Q: The target is a transposase from Streptomycetaceae, possibly just one domain of it.

Target sequence: MPPHRIAPTPARILTAAADHIERVGLYQGDHLWQPGQMGGTAPCTVLHAWERGVRSVRPRWSVRGEPWEIFQRALFDSLVVLSNHINGRPVSGVRWRKLKLTEDAYRRTLLWCWGDEPDRTTAEAAAMIRAAAALHPSDGDHSTPGCPSIKNMV

Starting minibinder: MTLEEAQEIQKDFEKALKEIQKQVKENGEPDIDNMLKAFNELIAFVQYVFEEAEDDDPEEMELLEKSGKVHREMLKILKKLLQ

A model of the two together, with the target as the first chain:
């Protein structure tokens, strides 16, 4: 019996990101991507660690439909969870609209900026990402968690 | 989108980055509205390449690495605008 495919989740993505950055170290310099950076052992930014985590759960075959949609949802939810955690609270849409950025662009910028602060360490970055991996996104709407959006209202 | 089309789009973003870097060098800052528009479009493209590139296709992995490089270079410039 072939094994069942395990669906990607935000927790799996963020755990893989933390494992990767812990293994290779946090990078804060001007160094550009090295050839093979996605599979390499070079130190990485928090943003690159997140990207590595996403790639680790990407479906092995290019299949459109539900498996791909689940992957894309996990990708986006992991970005939301991590960037909200970095922000200390859910990121308001007012923030990226004021800057004329898309949600994705703004949230990715938060990941990069947090890791680039002068006193960040590898251990600090790994711990932060693991803490985010234990958190839950909202029902996938980026809405504030709370009573009005509980599942039994469906 | 074909690989060839994506490679051409990547070249366009590389040219856009060089122009933005020139504006920063010559004027101390880029044309902010144009830079932000380019960054938003780049993120959509980077996410597309990031999702679609197959690990065992060297040309697709090269595109993933090159789009990531442009992404990081624009982030360096954007960080100053957010300060």

A: All structures and binding outcomes here are predicted, not measured.

Q: If the E54G, L75A mutant were built, would it outbind the starting design?

A: Probably not; it would fall far short. Binder loop residue E54 forms a salt bridge with target R58, and binder L75, in helix 3, rests against target T109 and W112. Both replacements strip away side-chain atoms, but the mutant has no reliable pose to show which loss matters. The start remains the incumbent.

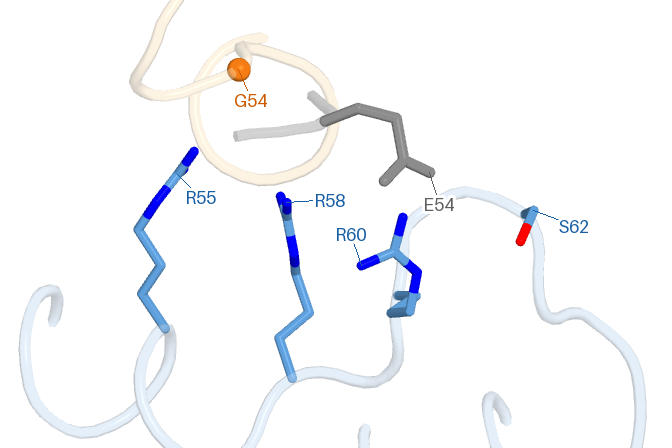
E54G beside target R55, R58 and S62, with the old side chain gray, the new one orange and target residues blue. Here and below, any dashes link polar atoms that lie close in one sampled model; some don't hold up in repeat predictions, and the text doesn't count them.

Q: Does L75Y hold the target more firmly than the incumbent does?

A: No, far less firmly, by prediction. No convincing complex emerges. A rigid, hydroxyl-bearing ring may not fit where leucine meets target T109 and W112.

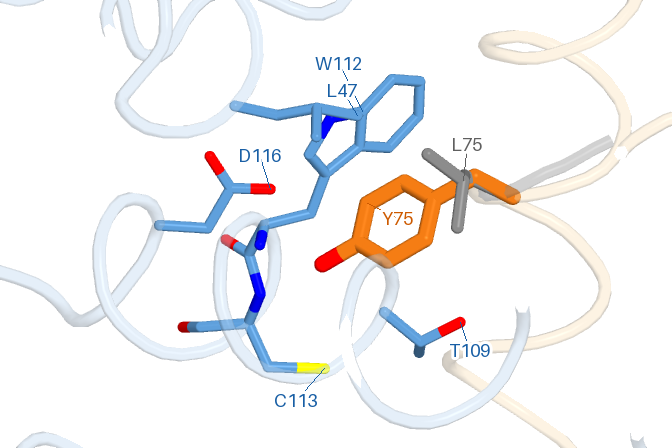
L75Y near target L47, T109 and W112.

Q: What's the binding outcome of E52D with D55M?

A: A large predicted reduction. Binder E52, at the end of helix 2, pairs with target R64, and D55, in the binder's loop, pairs with target R55. Shortening one acid and removing the other may suit this arginine-rich patch poorly, though the mutant cannot be placed with confidence.

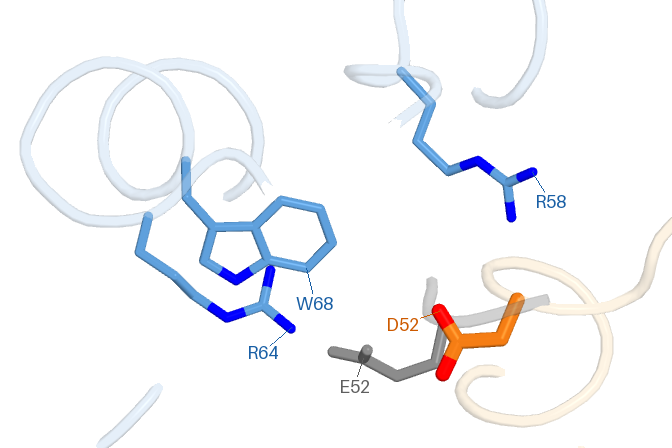
E52D near target R58, R64 and W68.

Q: Would F50Y with G68F beat the incumbent?

A: Probably not; it would fall short. Binder F50, in helix 2, lies against target E51, V54, R55 and L75, while binder G68, in helix 3, only grazes target W33. The added hydroxyl or the new ring could crowd the interface, but the pose is too uncertain to tell.

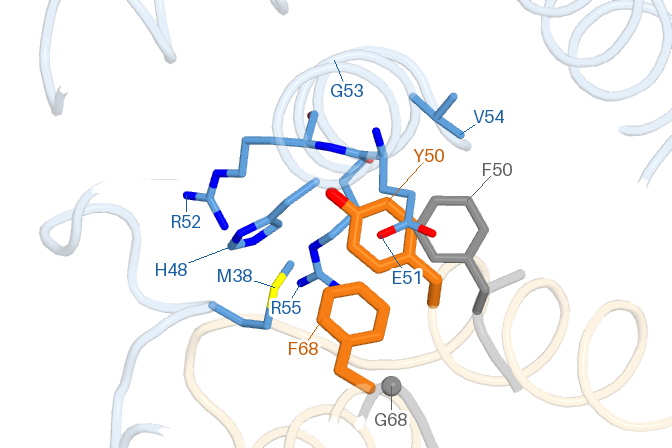
F50Y and G68F among target M38, H48, E51, V54 and R55.

Q: Is the target bound more firmly with L75M?

A: No, about as firmly in the predictions. Methionine keeps leucine's contacts with target T109 and W112, suggesting that a flexible nonpolar chain fits where tyrosine does not. The incumbent keeps leucine.

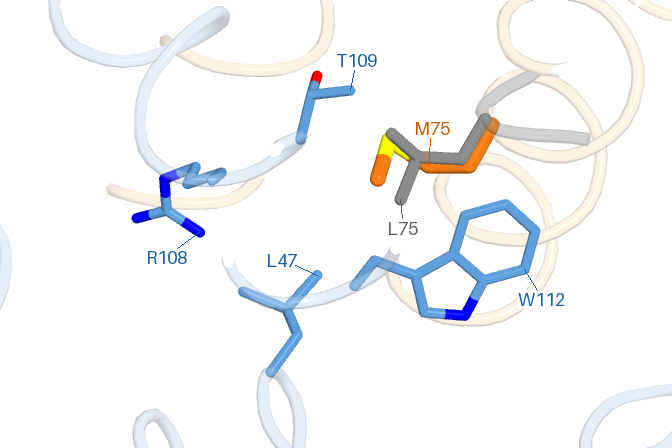
L75M against target T109 and W112.

Q: How do A53Y and G68V together affect binding?

A: They are predicted to reduce it sharply. Binder A53, in the loop, makes a backbone hydrogen bond to target R55, and binder G68 sits near target W33. Enlarging these small residues might disturb the loop or the helix, but there is no dependable pose to explain the result.

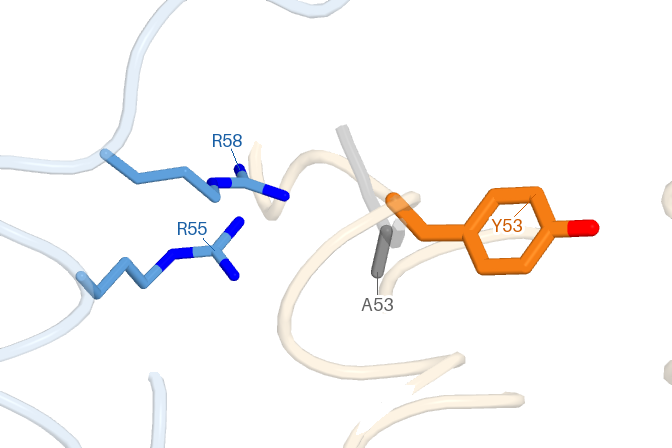
A53Y beside target R55 and R58.

Q: Assuming the F39Y, R72F mutant were built, would it beat the incumbent?

A: Most likely yes, by a wide margin, and it becomes the incumbent. In helix 3, binder R72 touches target Y27 and H48 and hydrogen-bonds to the target's H31 backbone; F72 instead nestles among target Y27, W33 and W112. In helix 2, binder Y39 keeps phenylalanine's contact with target A105 but loses L101. Elsewhere, binder F50 gains contact with target W50. A ring in an aromatic pocket is a plausible explanation, although neither replacement is tested alone.

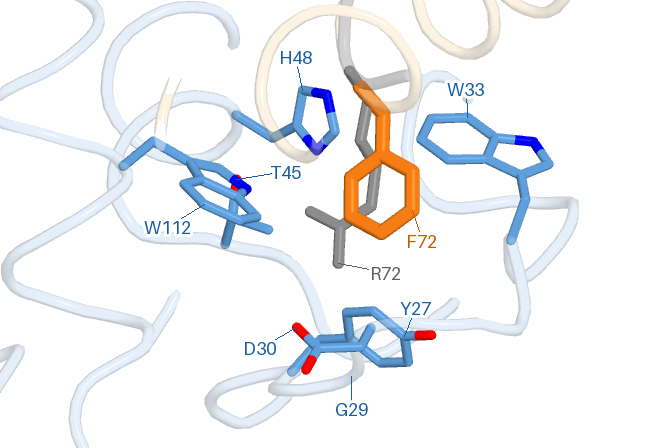
R72F among target Y27, W33, H48 and W112.

Q: Do F50Y and E54D tighten the hold?

A: No, they are expected to loosen it. Binder Y50 gains a hydrogen bond to target R108 but loses contact with target L75, and the shorter binder D54 gives up the salt bridge to target R58. Both mutants containing F50Y fall short, hinting that the hydroxyl is unwelcome, though each has a second replacement.

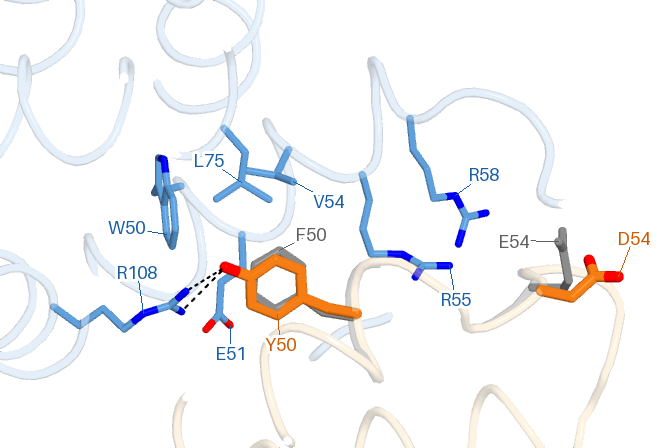
F50Y and E54D with target V54, R58, L75 and R108.

Q: What comes of K69R with L78I?

A: No meaningful shift in predicted binding, so neither is kept. In helix 3, binder R69 touches target L32 where lysine touches W33, and binder position 78 only brushes target T109 either way. Both replacements preserve the side chain's character.

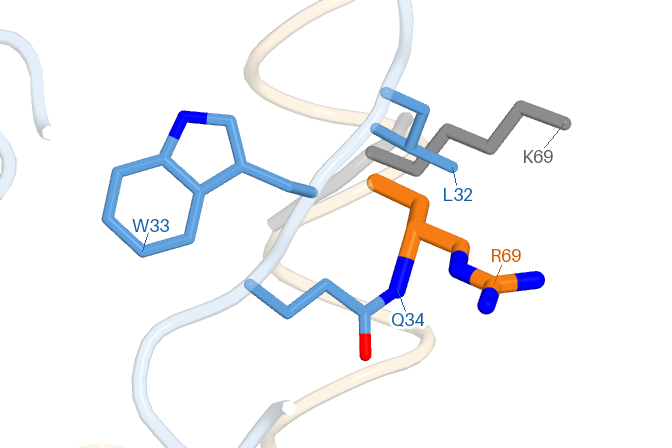
K69R near target L32, W33 and Q34.

Q: Would Y39F with I43V outdo the incumbent?

A: Most likely yes, and both carry forward. Restoring binder F39 recovers contact with target L101. One helical turn along, the smaller binder V43 keeps isoleucine's contacts with target D104 and A105 but no longer reaches R108. Helix 2 may sit more comfortably this way, but the two contributions cannot be separated.

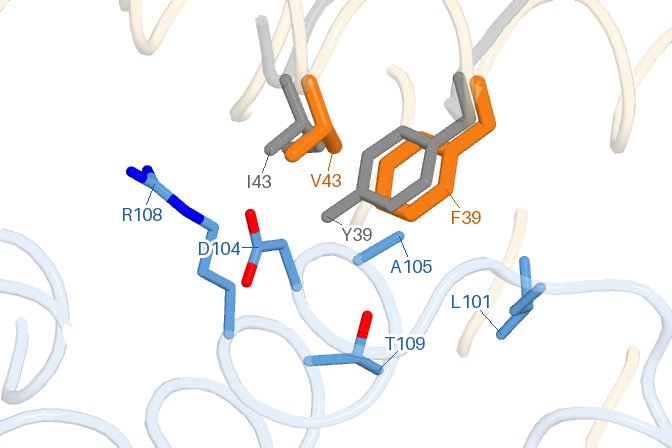
I43V and Y39F with target L101, D104, A105 and R108.

Q: Does E54T leave the target more firmly bound?

A: No, the computed hold is about the same, and glutamate stays. Binder E54 pairs with target R58 and touches W61, whereas threonine only skims target R55 and R58. That salt bridge appears dispensable here, which casts suspicion on L75A in the earlier E54G mutant.

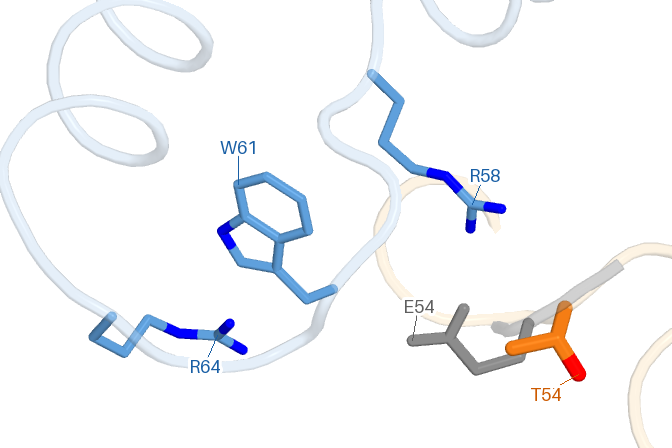
E54T near target R58, W61 and R64.

Q: What's the outcome of N40V with E73D?

A: A large reduction in predicted binding. Binder N40, in helix 2, hydrogen-bonds to the backbone of target K100 and T102. Valine still touches target L101 and T102, but its side chain cannot make those bonds. Binder Q47 also loses its hydrogen bond to target R108. Binder position 73 has no steady contact before or after, so N40V is the likelier cause.

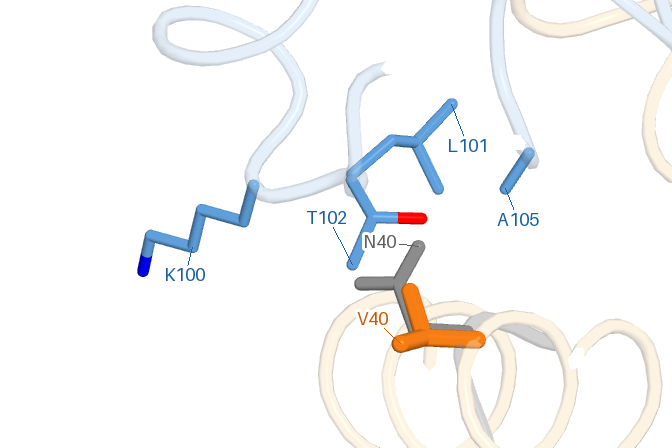
N40V beside target K100, L101 and T102.

Q: If F50L were built, would it beat the incumbent?

A: Most likely yes, making it the new incumbent. Binder L50 keeps phenylalanine's contacts with target E51, V54 and R55, including the backbone hydrogen bond to R55, and trades target L75 for W50. Binder H71 also comes to rest against target R108. A smaller nonpolar side chain seems to fit this site better than a ring.

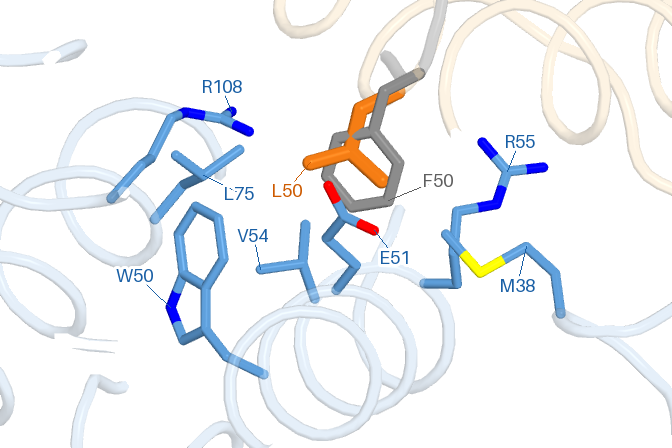
F50L among target W50, E51, V54, R55 and L75.

Q: Is the hold firmer with E52Y and E54K?

A: No, it is modelled as about equal, and neither is kept. The binder loses its salt bridges from these positions to target R64 and R58. In exchange, Y52 touches and hydrogen-bonds to target W68, K54 lies against target W61, and binder D55 picks up target R58. These contacts may offset the losses.

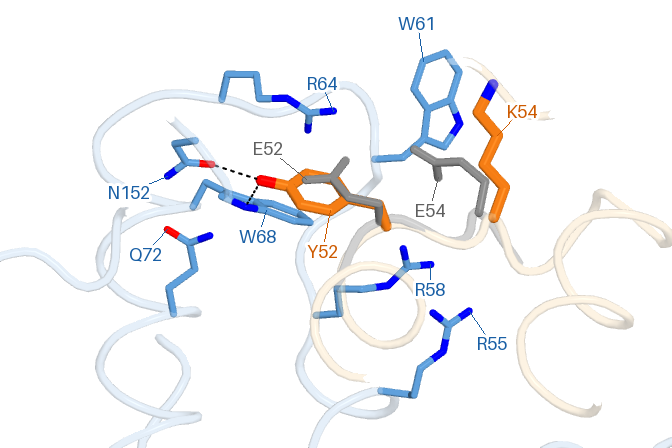
E52Y and E54K with target R58, W61, R64 and W68.

Q: What do N40H and H71K do to binding?

A: They weaken it greatly, by prediction. Binder H40 touches target T102 but lacks asparagine's hydrogen bonds to the target backbone. In helix 3, binder K71 forms a salt bridge with target E51 in place of histidine's contact with target R108. Either could contribute, but the parallel with N40V points to the lost hydrogen bonds.

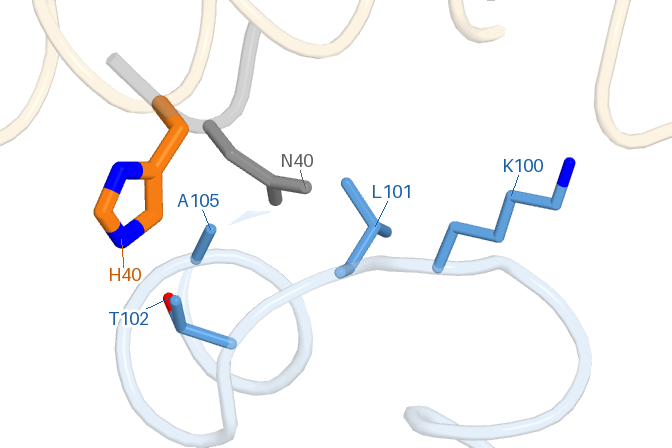
N40H beside target K100, L101 and T102.

Q: Would G68I with F72Y surpass the incumbent?

A: Probably not; they would be even, so the incumbent stands. Binder G68 only grazes target H48, while I68 reaches target E51. Binder F72, which now lies against target D30, H31, L32 and W112, gives way to a tyrosine that contacts target W33, L47, E51 and W112 and hydrogen-bonds to H48 and E51. Binder K76 and K79 lose contact with target W112, perhaps cancelling any gain.

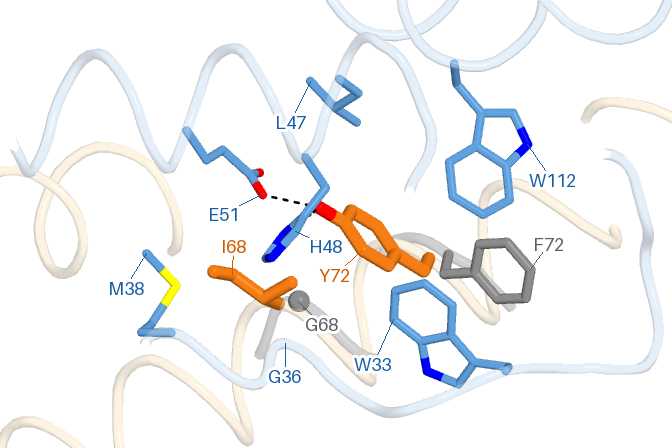
F72Y and G68I among target W33, L47, H48, E51 and W112.

Q: Do E52D and E73L secure the target more firmly?

A: No, predicted binding is about the same, and neither is kept. Binder D52 retains the salt bridge to target R64 and the backbone hydrogen bond to target R58, while binder position 73 hardly meets target D30 either way. This makes D55M the stronger suspect in the earlier E52D mutant, though the background differs.

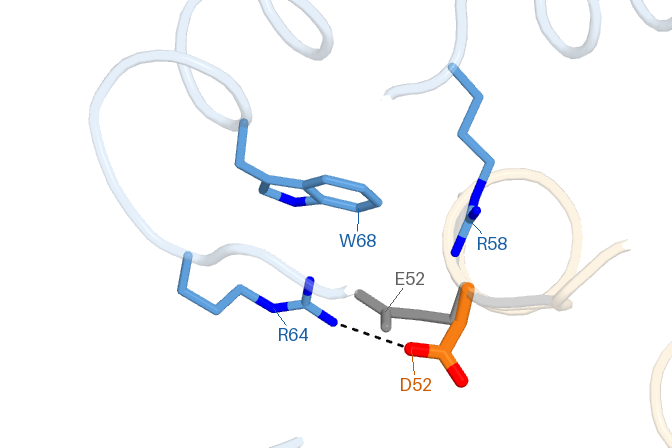
E52D with target R58, R64 and W68.

Q: What's the binding outcome of E52R with D55E?

A: No meaningful predicted shift, leaving the incumbent in place. Binder R52 loses the salt bridge to target R64, but keeps the backbone bond to target R58 and leans on W68. Binder E55 loses aspartate's pairing with target R55. Neither bridge seems essential, so a lost bridge alone would not explain the D55M mutant.

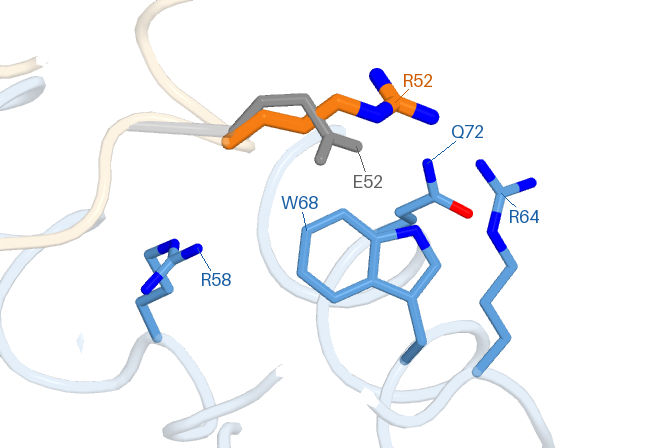
E52R near target R58, R64, W68 and Q72.

Q: Which design ranks highest overall?

A: The one carrying I43V, F50L and R72F. It is predicted to bind far better than the start, with a confidently modelled interface.

Its sequence: MTLEEAQEIQKDFEKALKEIQKQVKENGEPDIDNMLKAFNELVAFVQYVLEEAEDDDPEEMELLEKSGKVHFEMLKILKKLLQ

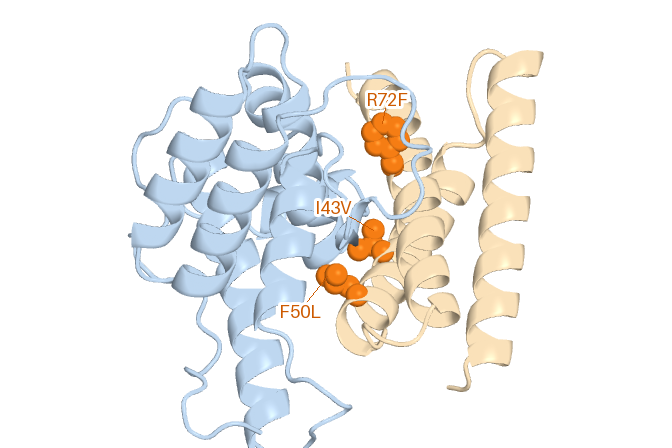
The whole final complex, with the target pale blue, the binder pale orange and side chains that differ from the start as orange spheres.

Q: What does this target want from a binder?

A: On binder helix 2, the predictions favor asparagine at 40 to hydrogen-bond with the backbone of target K100 and T102, flanked by nonpolar F39 and V43 against target A105. They prefer leucine to an aromatic ring at binder 50, beside target W50 and V54. On helix 3, they favor an aromatic residue at 72 near target W112, and leucine or methionine at 75 against target T109 and W112.

Binder positions 52 to 55 face target arginines, yet tolerate several replacements and the loss of individual salt bridges. The predictions argue directly against tyrosine at binder 75. From paired replacements only, they also suggest avoiding alanine at 75, valine or histidine at 40, tyrosine at 50 or 53, and methionine at 55.